Engineer: The target is coiled-coil-helix-coiled-coil-helix domain-containing protein 7 from Macaca fascicularis: MPVVTGRLRDPDINPCLSESDASTRCLDENNYDKERCSTYFLKYKNCRKFWHSIMMQRRRNGVKPCMPTAAERDEILRAMGKMPY

The starting nanobody, numbered sequentially, is: QLQLVESGGGLVQAGGSLRLSCTASGFTFLMGWFRQGPGKEREFVAMIFAPGGSTYYADSVKGRFTISRDNAKNTLYLQMNSLKSEDTAVYYCATVDVLRTRRSSPGKLLYWGKGTRVTVSS

Where does it sit?

Analyst: Against two helical stretches of the target, around Lys49 to Asn61 and Ala71 to Ala79, the loop between them, and the tail from Met80 to Pro84. Structures and binding outcomes here are all computed, not measured. Each variant is compared with its parent, the best design so far.

Engineer: Binder Thr101 only grazes target Arg58, Val63, Lys64 and Glu72. Would Thr101Ala bind any differently?

Analyst: Yes, more weakly, by prediction. No reliable pose emerges, so contacts cannot explain it.

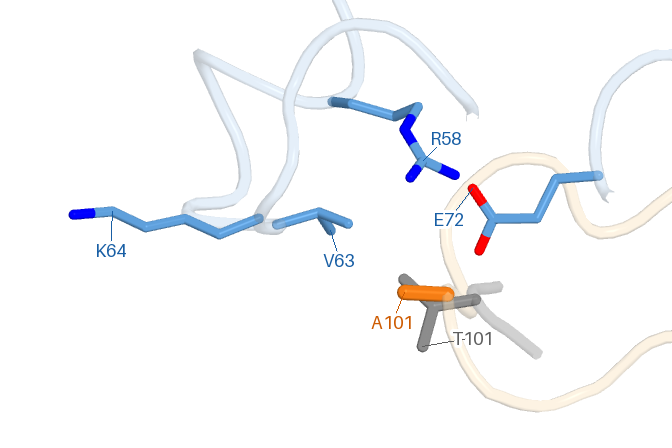
Thr101Ala near target Arg58, Val63, Lys64 and Glu72, with the old side chain gray, the new orange and the target blue. Each close-up shows one of several predicted models, with close polar atoms joined by dashes; only those that persist from model to model count as bonds in the text.

Engineer: Evaluate Leu30Tyr + Gly53Asp + Val98Ile. Leu30 touches target Phe50, Gly53 has no steady partner, and Val98 meets target Ile54 while its backbone hydrogen-bonds to Arg58.

Analyst: A better predicted binder, and the new parent. Tyr30 rests against target Met80 and hydrogen-bonds to its backbone, Ile98 adds target Gln57, and Asp53 stays free. Tyrosine's hydroxyl may secure the tail, though this variant cannot apportion credit.

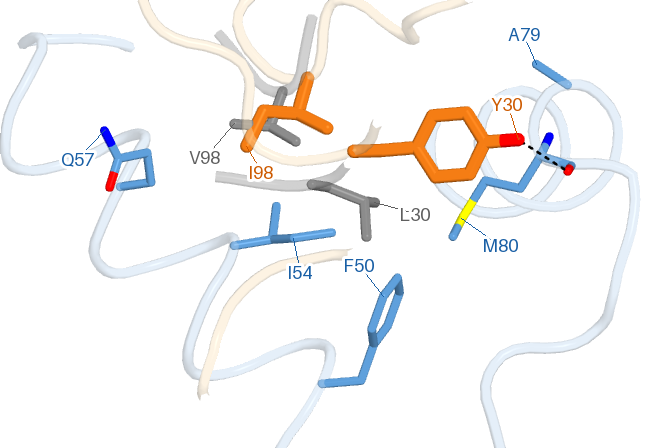
Val98Ile and Leu30Tyr with target Phe50, Ile54, Gln57, Ala79 and Met80.

Engineer: Met47 touches target Met80, Lys82 and Pro84; Arg102 bonds to target Glu72 and Glu75; Leu109 covers target Glu75, Ile76 and Ala79. Does Met47Ser + Arg102Ser + Leu109Tyr damage the interface?

Analyst: Yes, predicted binding suffers. Ser47 leaves the tail, Ser102 loses the Glu75 salt bridge, and Tyr109 misses Ala79. Any of these could contribute.

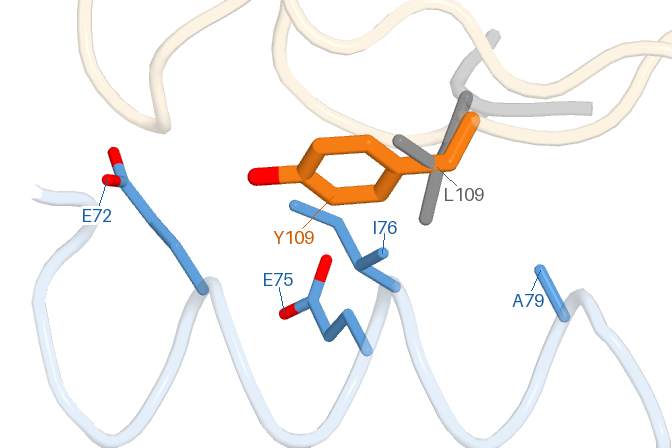
Leu109Tyr with target Glu72, Glu75, Ile76 and Ala79.

Engineer: Is Met47Ser + Ile98Val + Thr101Ala bad news? Met47 lies on the target's tail, Ile98 meets target Ile54, Gln57 and Arg58, and Thr101 makes only glancing contact.

Analyst: Yes, the prediction is worse. Ser47 loses the tail, while Val98 and Ala101 keep the same neighbours. Thr101Ala was unfavorable alone and may matter here too.

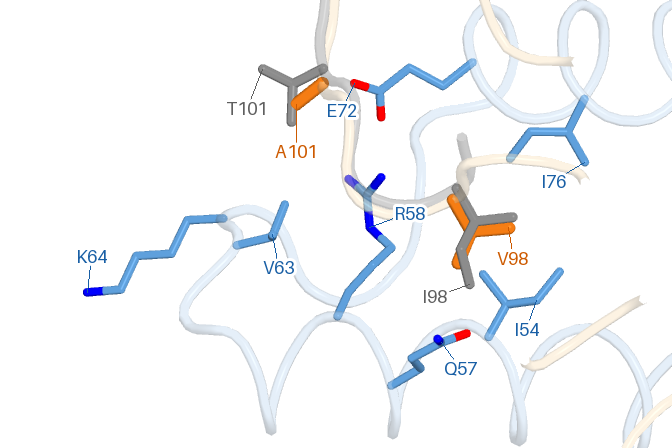
Ile98Val and Thr101Ala with target Ile54, Gln57, Arg58, Val63, Lys64, Glu72 and Ile76.

Engineer: Would Arg102Ser alone change binding? The arginine forms a salt bridge with target Glu75, and its backbone bonds to Glu72.

Analyst: Yes, weaker binding is expected. Serine keeps the backbone bond but not the salt bridge, suggesting that the charge matters beside this acidic patch.

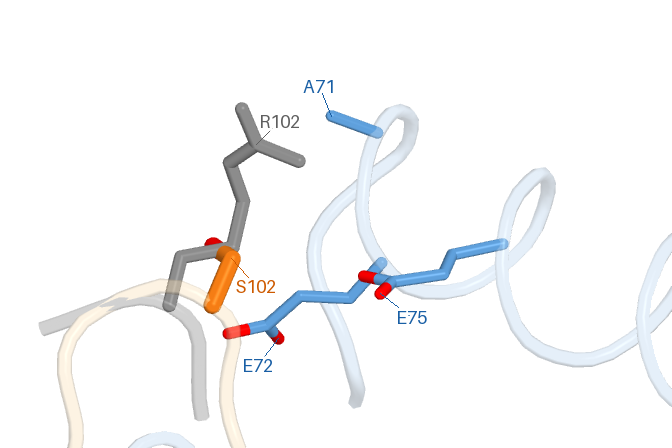
Arg102Ser with target Ala71, Glu72 and Glu75.

Engineer: Evaluate Tyr30Leu, replacing the residue that touches target Met80 and bonds to its backbone.

Analyst: A worse binder, as modelled. Leucine returns to target Phe50 and the pose shifts. This isolates a contribution from Tyr30, plausibly through its reach and hydroxyl.

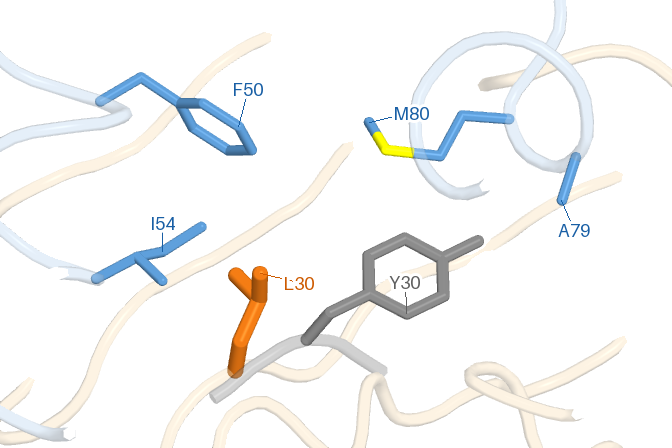
Tyr30Leu with target Phe50, Ile54, Ala79 and Met80.

Engineer: Binder Phe29 nestles against target Phe50, Ser53 and Ile54. Does Phe29Leu harm the interface?

Analyst: Yes, binding is predicted to suffer. Leucine touches target Ser53, Ile54 and Gln57 but misses Phe50. The larger aromatic ring probably covers this helix face better.

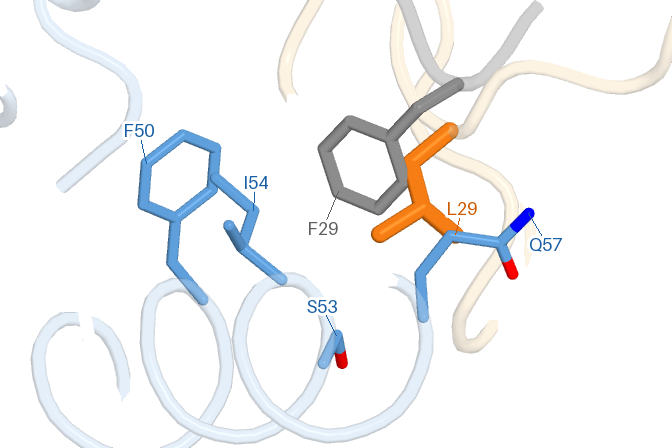
Phe29Leu with target Phe50, Ser53, Ile54 and Gln57.

Engineer: Binder Pro51 leans on target Lys49 and Ser53. Is Pro51Ile bad news?

Analyst: Yes, for predicted binding. Isoleucine keeps both partners, but contacts elsewhere rearrange, and binder Arg100 loses its salt bridge to target Glu75. Proline's rigidity may help position the binder.

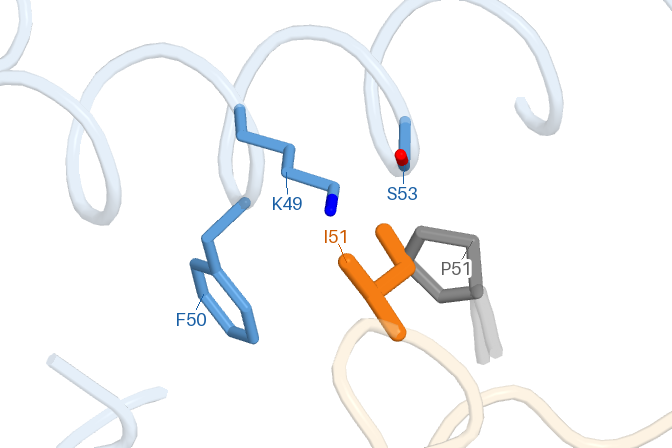
Pro51Ile with target Lys49, Phe50 and Ser53.

Engineer: Binder Val96 sits against target Ile76, Ala79 and Met80. Would Val96Phe bind differently?

Analyst: Yes, far more weakly in the prediction, with no dependable pose. A phenyl ring is probably too bulky for the space valine occupies.

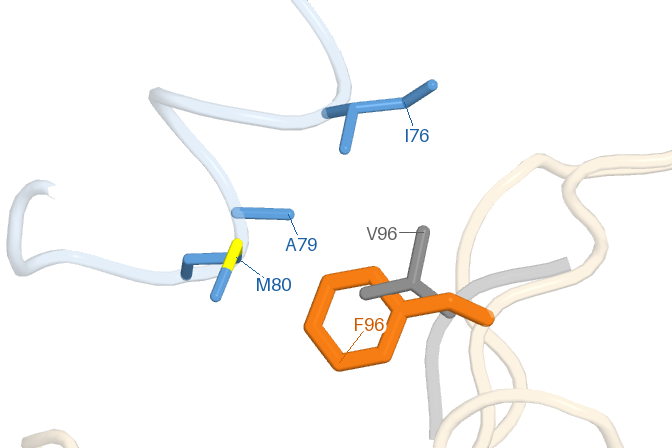
Val96Phe with target Ile76, Ala79 and Met80.

Engineer: Evaluate Arg100Thr. The arginine pairs with target Glu75, and its backbone bonds to target Arg58.

Analyst: Probably a worse binder, though the prediction is uncertain. Threonine makes no lasting contact, and being short and neutral, it cannot replace the salt bridge.

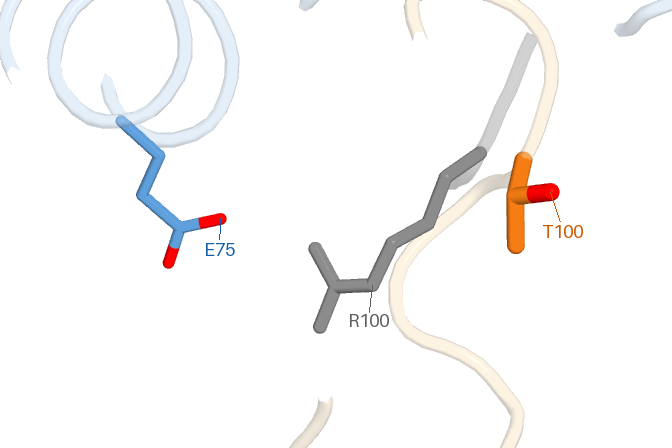
Arg100Thr with target Glu75.

Engineer: Binder Ala50 has no steady contact with the target. Does Ala50Trp damage the interface?

Analyst: No, it benefits predicted binding and joins the parent. Trp50 only brushes target Gln57, but binder Phe34 gains target Gly81 and binder Phe49 gains target Met80, while some helix contacts go. The benefit may be indirect, through repacking of its neighbours.

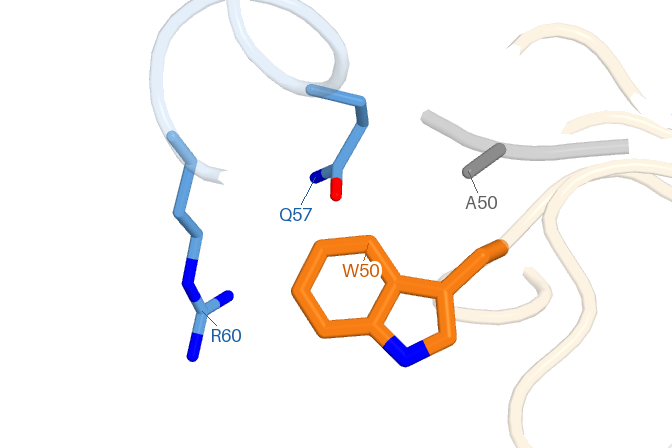
Ala50Trp with target Gln57 and Arg60.

Engineer: Is Arg100Lys bad news? Arg100 still holds target Arg58 and Glu75.

Analyst: Yes, computed binding weakens. Lysine keeps the backbone bond to Arg58 but loses the salt bridge. Charge alone seems insufficient, and arginine's longer reach and forked tip may be needed.

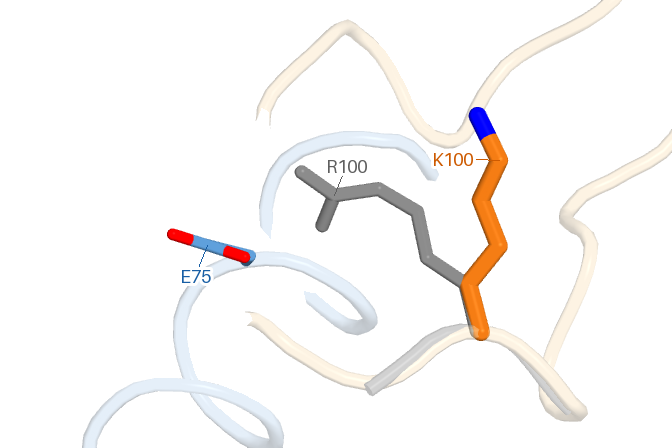
Arg100Lys with target Glu75.

Engineer: Would Thr101Pro alter binding? Threonine still just skims target Arg58, Val63, Lys64 and Glu72.

Analyst: Yes, it is predicted to bind more weakly, although proline packs against target Arg58, Glu72 and Ile76. Since alanine also fared worse, threonine may support a loop shape that neither reproduces.

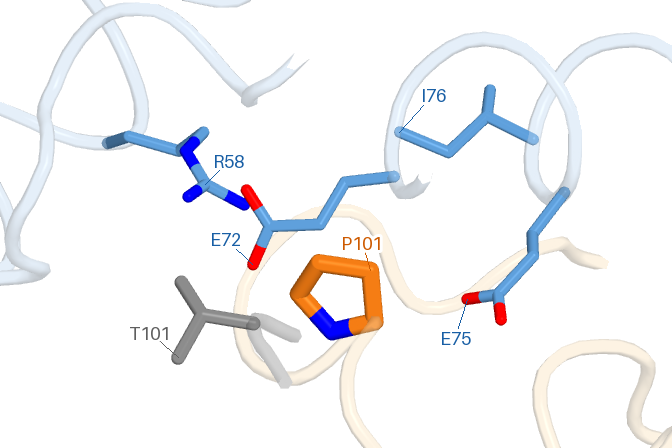
Thr101Pro, with the old binder laid onto the new pose, beside target Arg58, Glu72, Glu75 and Ile76.

Engineer: Evaluate Phe49Leu. Binder Phe49 touches target Phe50, Met80 and Pro84.

Analyst: A slightly better predicted binder, which becomes the parent. Leucine keeps only target Phe50, and binder Phe29 moves from target Gln57 back to that ring. The smaller side chain may ease crowding there.

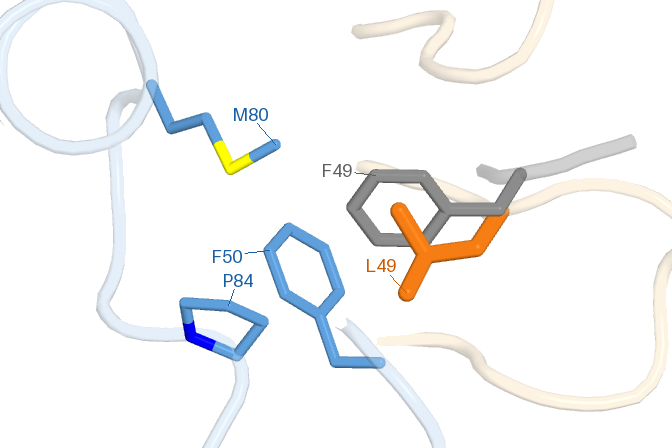
Phe49Leu with target Phe50, Met80 and Pro84.

Engineer: Does Met47Ala hurt the interface? Methionine spans target Met80, Lys82 and Pro84.

Analyst: No, predicted binding holds about level, and the parent stays. Alanine has no steady partner, so that packing looks dispensable here. This hints that the earlier Met47Ser variants suffered from their other replacements.

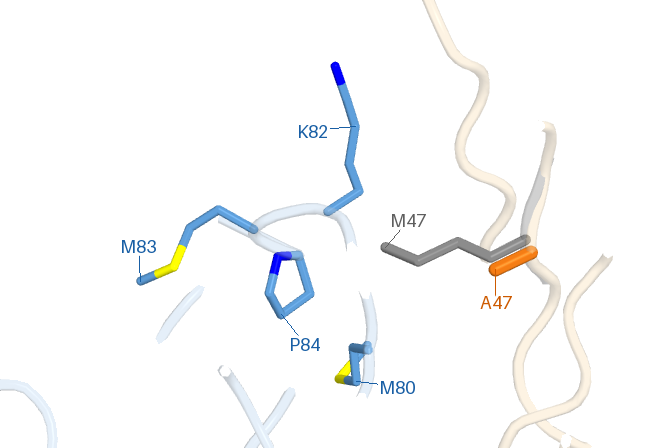
Met47Ala with target Met80, Lys82, Met83 and Pro84.

Engineer: Binder Leu99 lies against target Arg58, Asn61 and Val63. Is Leu99Ser bad news?

Analyst: Neither good nor bad in the prediction, so the parent keeps leucine. Serine hydrogen-bonds to Asn61, perhaps offsetting the lost packing.

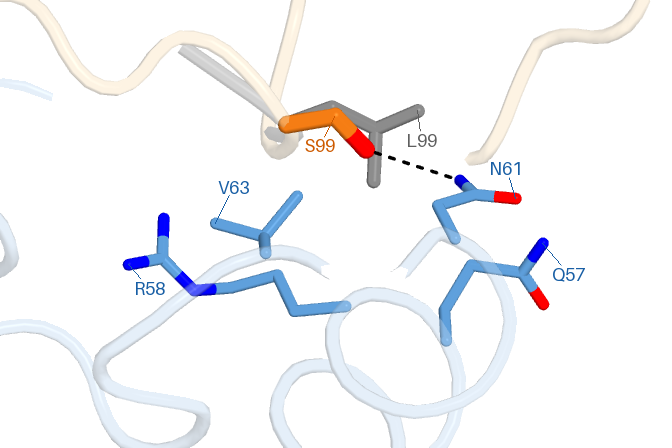
Leu99Ser with target Gln57, Arg58, Asn61 and Val63.

Engineer: Which design ranks best overall?

Analyst: The one carrying Leu30Tyr + Phe49Leu + Ala50Trp + Gly53Asp + Val98Ile: QLQLVESGGGLVQAGGSLRLSCTASGFTFYMGWFRQGPGKEREFVAMILWPGDSTYYADSVKGRFTISRDNAKNTLYLQMNSLKSEDTAVYYCATVDILRTRRSSPGKLLYWGKGTRVTVSS

It is predicted to bind far better than the start, with moderate confidence in the interface.

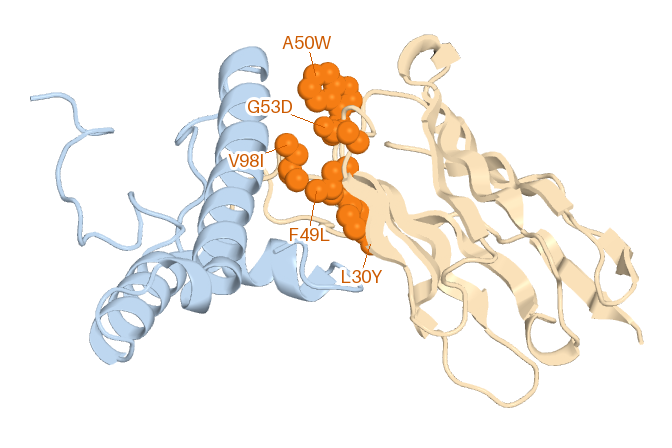
The final complex, with the target pale blue, the binder pale orange and side chains that differ from the start as orange spheres.

Engineer: What does this target want from a binder?

Analyst: The predictions favor hydrophobic cover for target Phe50 and Ile54, from an aromatic ring at binder position 29, leucine at 49 and a branched side chain at 98. They favor tyrosine at 30 against target Met80, compact valine at 96 against target Ile76 and Ala79, and arginines at 100 and 102, which pair with target Glu75 while their backbones bond to Arg58 and Glu72.

Binder Trp50, Pro51 and Thr101 are also preferred, possibly for shaping the binding surface. Binder Asp53 pairs with target Lys49 in the final model, but neither it nor Ile98 is assessed alone. Positions 47 and 99 tolerate alanine and serine respectively.

The predictions argue against a bulky ring at binder position 96, leucine at 29 or 30, and giving up either arginine, even for lysine at 100.